Client: What is the target?

Consultant: It is Gin, an inhibitor of sigma-G from Bacillales. The site combines helical residues with neighbouring loops and a strand residue.

Client: These are the sequences, with our nanobody numbered sequentially along its chain.

Target: MVFCPFCEQGVVCKAKVKRLNKVIFICDECDTVWRTPEINDKVDCEPFDIYMEKYGIRGLWSELEDINRNW

Starting binder: QVQLQESGGGLVQAGGSLRLSCTTSGLTYGYFFISWFRQAPGEEREFVGAINWNGVITDYADSVKGRFTISRDNAKNTFYLQMNSLKTEDTAVYYCAALLFNIINGEDYERYWGQGTQVTVSS

The predicted pose of the binder on its target:
Amino acid sequence: MVFCPFCEQGVVCKAKVKRLNKVIFICDECDTVWRTPEINDKVDCEPFDIYMEKYGIRGLWSELEDINRNW
Amino acid sequence: QVQLQESGGGLVQAGGSLRLSCTTSGLTYGYFFISWFRQAPGEEREFVGAINWNGVITDYADSVKGRFTISRDNAKNTFYLQMNSLKTEDTAVYYCAALLFNIINGEDYERYWGQGTQVTVSS
């Protein structure tokens, strides 16, 4: 179980964006997204809305599948 | 106030190259993402590529990967889309967009769009 280093409140989940078939790591409290399993508060993270809107997809958790808190 | 203006569109033959520009104003400090999208008639707007504020994160649609490159000129607040090996299916109106956000939790995100520039690739 990986705790979010950004907001210090949530758990970082491994999930797959269905329409992209891309794996992401996302905090279940602040929706901060990492593209790799190395979770830190450096510049390689972004808000879920921003990550998804980059591809023209609304930042909705219903777009995710295989959500796993114990990866 | 953030403003975006695309330029550089036009008519080009298949296999050719074209460079689009996105001239920005009002992008100062903070976190933002510059994205290129395109829309052909009767189609939904499609992601092309994106670059974050410090250039560390870039990504491209599979259909353009290896052919298109996003870059920036920090001195002029201009972002470029270099399009090589153009195909007729690349014909579309191309838009740049900015997503600005504050890293402080709970912030509103602001999106700004340019007006678009037409790219036509003839065979």
């Amino acid at each position: 179980m990986v705790f979010c280093p950004f907001c210090e409140q949530g758990v970082v989940c491994k999930a797959k964006v269905k329409r992209l078939n891309k794996v992401i790591f996302i905090c279940d409290e602040c929706d901060t997204v990492w593209r790799t399993p190395e979770i830190n508060d450096k510049v390689d993270c972004e808000p879920f809305d921003i990550y998804m809107e980059k591809y023209g997809i609304r930042g909705l958790w219903s777009e995710l599948e295989d959500i796993n808190r114990n990866w | 106030q953030v403003q975006l203006q695309e330029s550089g569109g036009g008519l080009v033959q298949a296999g050719g190259s074209l460079r689009l520009s996105c001239t920005t104003s009002g992008l100062t400090y903070g976190y933002f993402f510059i994205s290129w999208f395109r829309q052909a008639p009767g189609e939904e707007r499609e992601f092309v590529g994106a670059i974050n504020w410090n250039g560390v994160i870039t990504d491209y649609a599979d259909s353009v990967k290896g052919r298109f490159t996003i870059s920036r000129d920090n001195a002029k607040n201009t972002f470029y889309l270099q399009m090589n090996s153009l195909k007729t299916e690349d014909t579309a109106v191309y838009y740049c967009a900015a997503l600005l956000f504050n890293i402080i939790n709970g912030e509103d995100y602001e999106r700004y769009w340019g007006q678009g520039t037409q790219v036509t690739v003839s065979s």

Consultant: Nothing here has been made or tested; structures and binding effects alike are predictions. The start is our first baseline.

Client: What does the binder swap pair L99->N/R111->Y in CDR3 do?

Consultant: It is predicted to be deleterious. L99 rests against target I50 and E53, and R111 forms a salt bridge with E53. The pair gives up a hydrophobic side chain and a charge, and no reliable pose emerges. Either swap could be responsible.

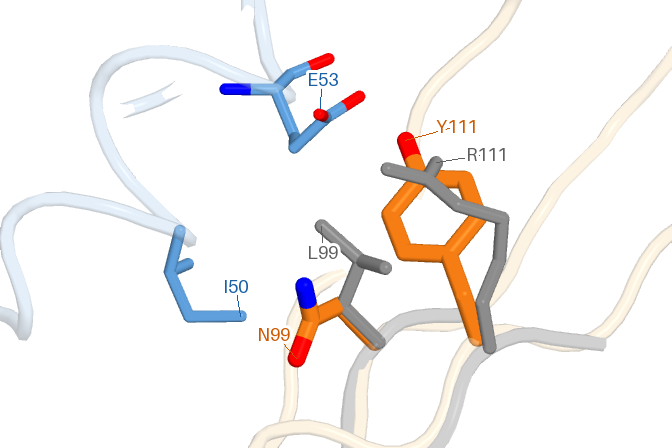
L99->N/R111->Y is overlaid on the earlier pose near target I50 and E53, with old side chains gray, new ones orange and target residues blue. Throughout, dashed lines are the polar contacts of just the one model drawn; the text counts only contacts that most of the models share.

Client: And I103->V, in the same loop?

Consultant: The predicted effect is negative. The model cannot place this variant with confidence, yet I103 has no stable target contact to lose, so the contacts offer no explanation.

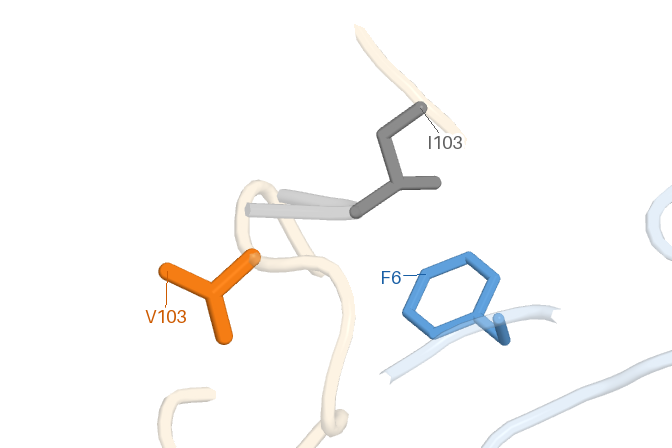
I103->V is overlaid on the earlier pose near target F6.

Client: How about D59->E/F101->V?

Consultant: That is less likely to bind, by the model. D59 in CDR2 pairs with target K22 and both hydrogen-bonds to and lies against target Y55, while F101 in CDR3 covers target I50. The variant's pose is uncertain. Glutamate may overreach, or valine may fall short.

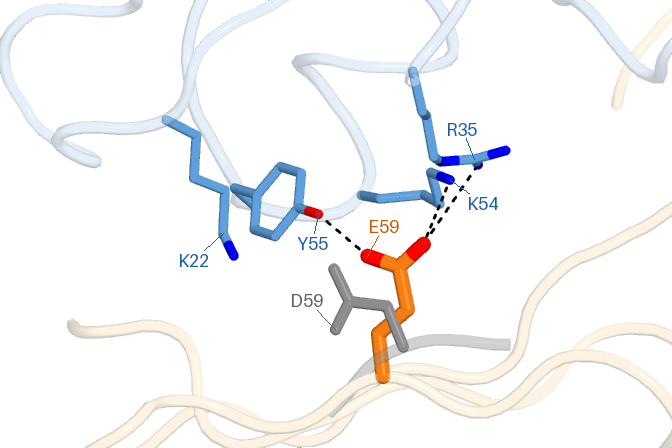
D59->E is shown with target K22, R35, K54 and Y55.

Client: What about I57->F in CDR2?

Consultant: It is expected to enhance affinity and becomes the baseline. Isoleucine touches target R35; phenylalanine reaches K54 too. Binder F47 and A50 lose contact with K54, but a broad ring against those long target side chains plausibly more than compensates.

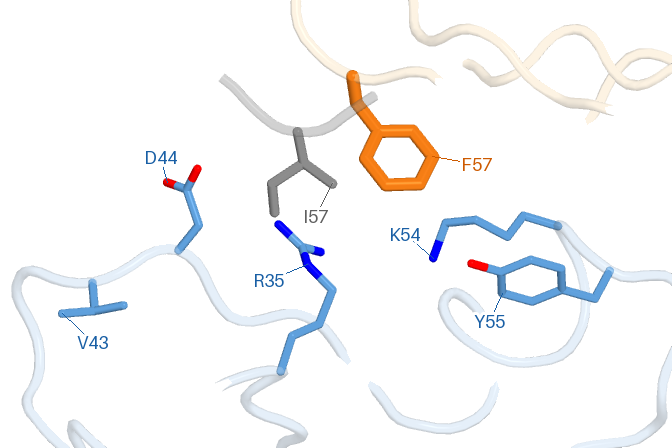
I57->F is shown with target residues including R35, K54 and Y55.

Client: Next comes L99->Q.

Consultant: The predicted effect is strongly negative. Leucine lies against target E53 in this baseline, and glutamine leaves no dependable pose. Along with the earlier asparagine variant, this suggests a polar amide is a poor substitute for leucine's nonpolar surface.

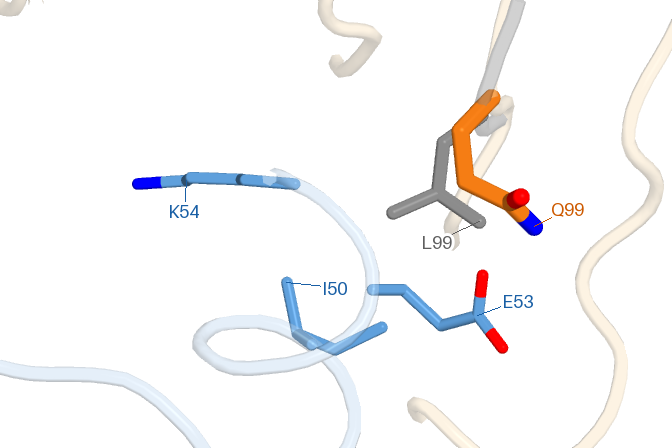
L99->Q is shown with target I50, E53 and K54.

Client: What does Y29->G do in CDR1?

Consultant: It is predicted to be neutral, so the baseline keeps tyrosine. Neither residue holds a contact with the target, which probably explains why the ring is dispensable.

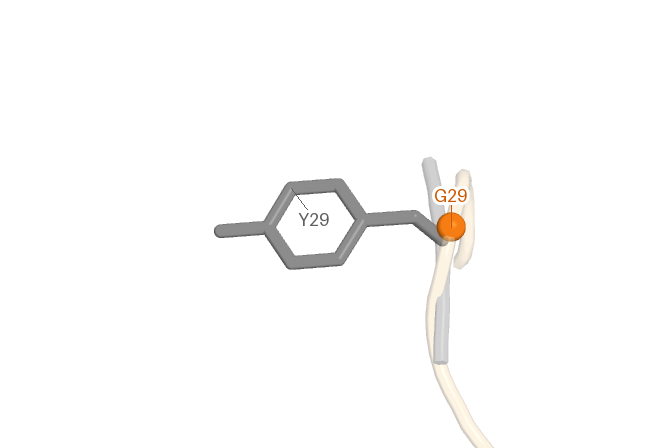
Y29->G is shown with no target residue near enough to draw.

Client: And N102->S/Y109->P in CDR3?

Consultant: That is expected to reduce affinity sharply. N102 has no lasting target contact, whereas Y109 leans on target I50 and E53. The variant finds no convincing placement. Proline removes the ring and restricts the backbone, but this step cannot separate its effect from serine's.

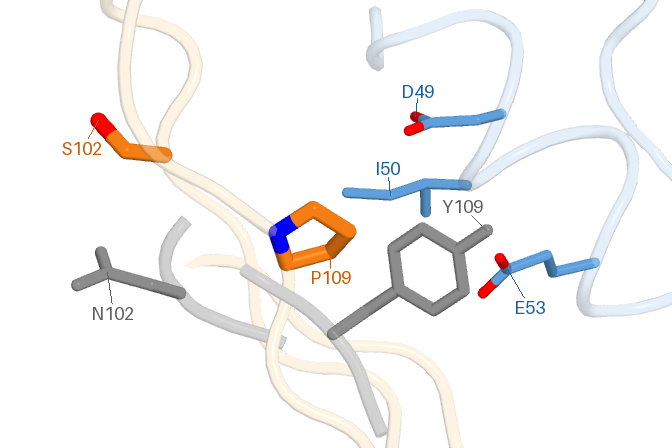
N102->S/Y109->P is shown with target D49, I50 and E53.

Client: What happens with F33->Q/D59->W?

Consultant: The model makes it much less likely to bind, with no trustworthy pose. F33 in CDR1 sits against target K54, and glutamine removes its ring. Bulky, uncharged tryptophan cannot reproduce D59's salt bridge to target K22 and may crowd Y55. Both could matter.

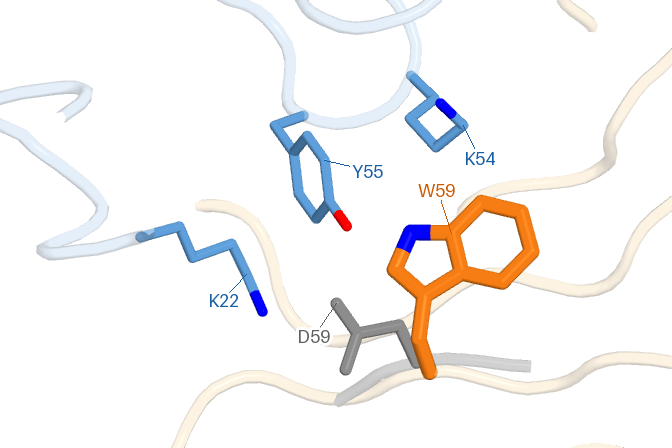
D59->W is overlaid on the earlier pose near target K22, K54 and Y55.

Client: How does F33->Y/E107->R fare?

Consultant: It is predicted to be beneficial, and both swaps enter the baseline. Tyrosine retains the contact with target K54, adds I50, and hydrogen-bonds to R35 and E46, as its hydroxyl allows. Position 107 in CDR3 has no persistent contact before or after, though reversing its charge may suit the acidic site. Neither swap can take sole credit.

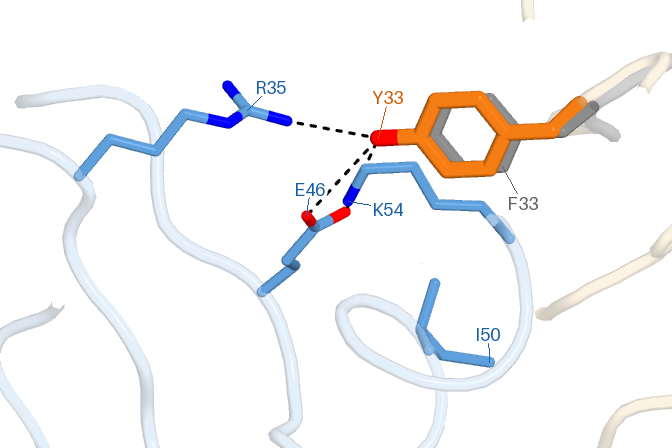
F33->Y is shown with target R35, E46, I50 and K54.

Client: And F101->L?

Consultant: This is expected to reduce affinity. Both side chains touch target I50, so the partner is unchanged. A flat aromatic ring may simply cover it better than leucine does.

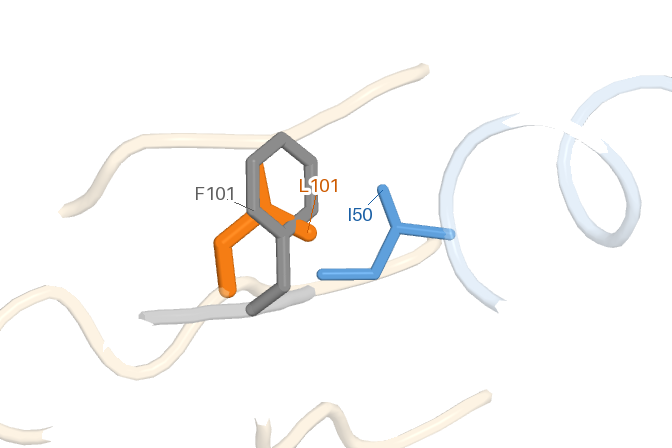
F101->L is shown with target I50.

Client: What about R111->T?

Consultant: The predicted effect is positive, making this the new baseline. Arginine has a salt bridge to target E53 and a hydrogen bond to its backbone, while threonine only grazes it. The contacts do not explain the gain, although exposed salt bridges often contribute little because water competes for both charges.

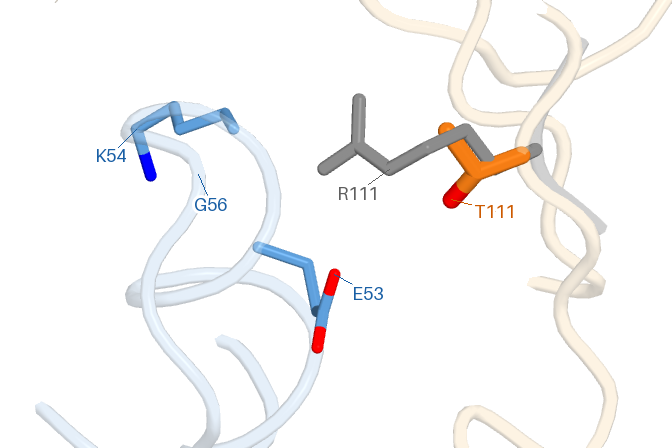
R111->T is shown with target E53, K54 and G56.

Client: Now F101->Y?

Consultant: By the model, it is about as likely to bind, and the baseline stays. Tyrosine meets target I50 just as phenylalanine does. Binder Y33 picks up packing against target E46, without an evident benefit.

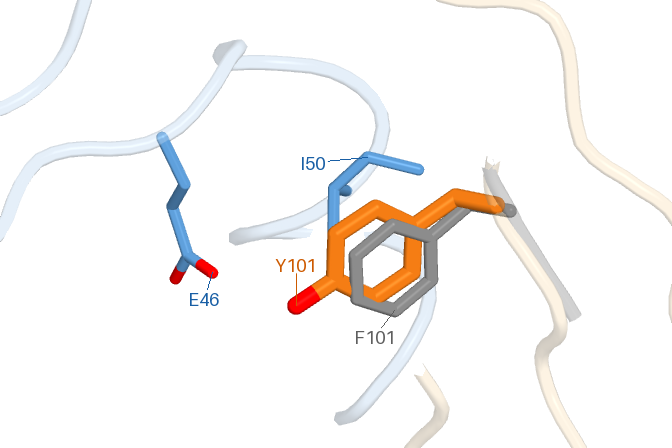
F101->Y is shown with target E46 and I50.

Client: What about F101->Y/I103->P/Y109->G together?

Consultant: The combination is expected to enhance affinity, and all three swaps carry forward. Y101 now spreads from target I50 onto E46 and P47. P103 brushes target F6 and C45, where isoleucine had no regular contact. G109 surrenders tyrosine's packing on target D49, I50 and E53. Elsewhere, binder R107 gains contact with target I50, Y33 with E46, and F47 with K54. Since F101->Y alone is neutral, proline and glycine may reshape CDR3 and make room for its other side chains.

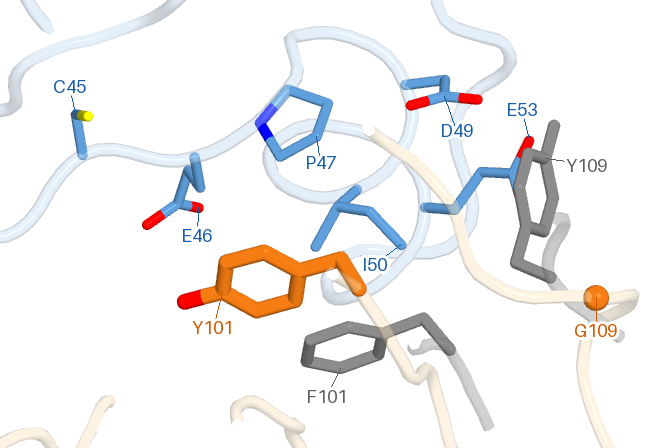
F101->Y/Y109->G is shown with target residues including E46, P47, D49, I50 and E53.

Client: And Y33->V/T111->I?

Consultant: That is predicted to be strongly deleterious, and the pose becomes unreliable. Valine can neither make Y33's hydrogen bonds to target R35 and E46 nor readily span E46, I50 and K54. T111 only skims target E53, so position 33 is the likelier cause, though it is not isolated.

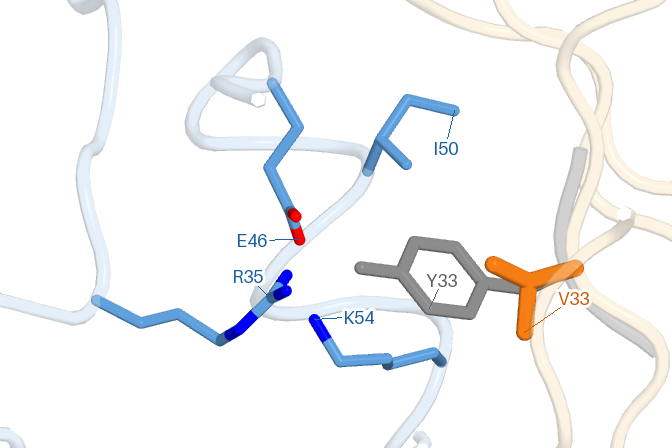
Y33->V is overlaid on the earlier pose near target R35, E46, I50 and K54.

Client: What does S35->T do in the binder's CDR1?

Consultant: The predicted effect is neutral, so serine stays. Both residues nestle against target K54 and hydrogen-bond to its backbone. Threonine keeps the hydroxyl, and its extra methyl is apparently tolerated.

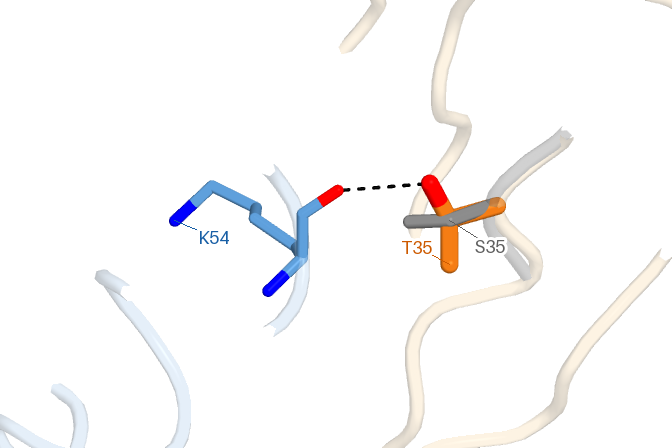
Binder S35->T is shown with target K54.

Client: How about Y33->M/L99->M?

Consultant: This pair is far less likely to bind, by the model, and lacks a credible pose. Methionine cannot replace Y33's hydrogen bonds to target R35 and E46. At 99 it stays hydrophobic, but may fit target I50, E53 and K54 less snugly than branched leucine. Their shares are unresolved.

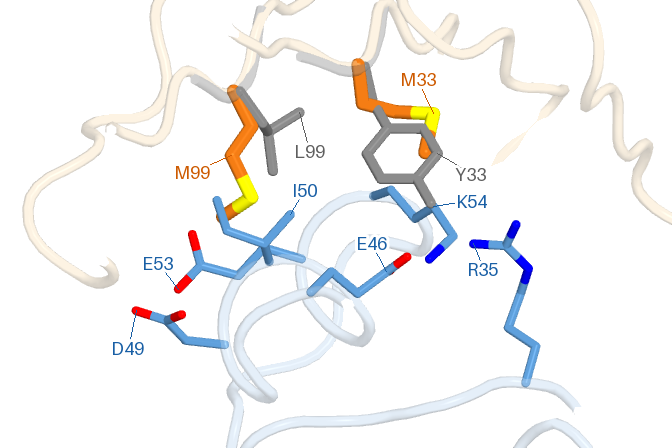
Y33->M/L99->M is overlaid on the earlier pose near target R35, E46, I50, E53 and K54.

Client: And Y101->F/R107->Y/T111->K?

Consultant: The predicted effect is negative. F101 keeps target P47 and I50 but loses E46. In this baseline R107 forms salt bridges with target D49 and E53 and lies against I50, whereas tyrosine merely brushes P47. K111 gains a salt bridge to E53, which evidently does not compensate. Losing the arginine is a plausible cause, but all three change together.

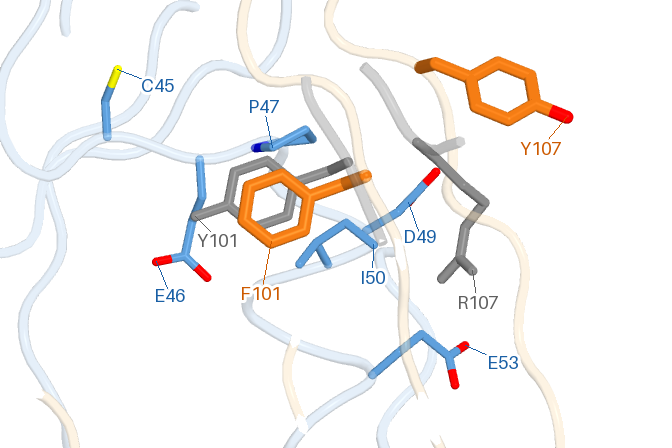
Y101->F/R107->Y is shown with target residues including E46, P47, D49, I50 and E53.

Client: Which design is best overall?

Consultant: The baseline carrying F33->Y/I57->F/F101->Y/I103->P/E107->R/Y109->G/R111->T. It is predicted to be far more likely to bind than the start, with a confidently modelled interface.

Final binder: QVQLQESGGGLVQAGGSLRLSCTTSGLTYGYFYISWFRQAPGEEREFVGAINWNGVFTDYADSVKGRFTISRDNAKNTFYLQMNSLKTEDTAVYYCAALLYNPINGRDGETYWGQGTQVTVSS

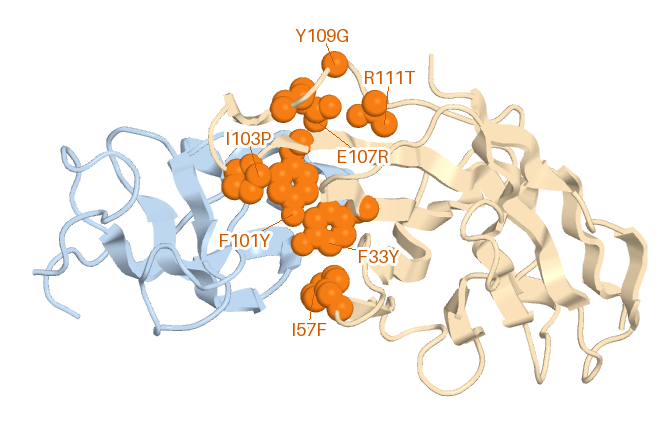
The final complex shows the target in pale blue, the binder in pale orange and side chains changed from the start as orange spheres.

Client: So what does this target want from a binder?

Consultant: The predictions favor aromatic and hydrophobic cover around target I50 and K54, edged with polar partners. On the binder, that means tyrosine at 33 for hydrogen bonds to target R35 and E46, phenylalanine at 57, leucine at 99 and an aromatic ring at 101. Framework F37 and F47, never varied here, rest on target Y55. A small hydroxyl residue at 35 suits the backbone of target K54, aspartate at 59 meets K22 and Y55, and arginine at 107 meets D49 and E53, accompanied by P103 and G109. At 111, threonine is favored over arginine despite the lost salt bridge.

The model disfavors glutamine at 99 and leucine at 101. Removing the ring at 33, replacing D59 or R107, and putting proline at 109 also look risky, though that evidence comes only from combined swaps.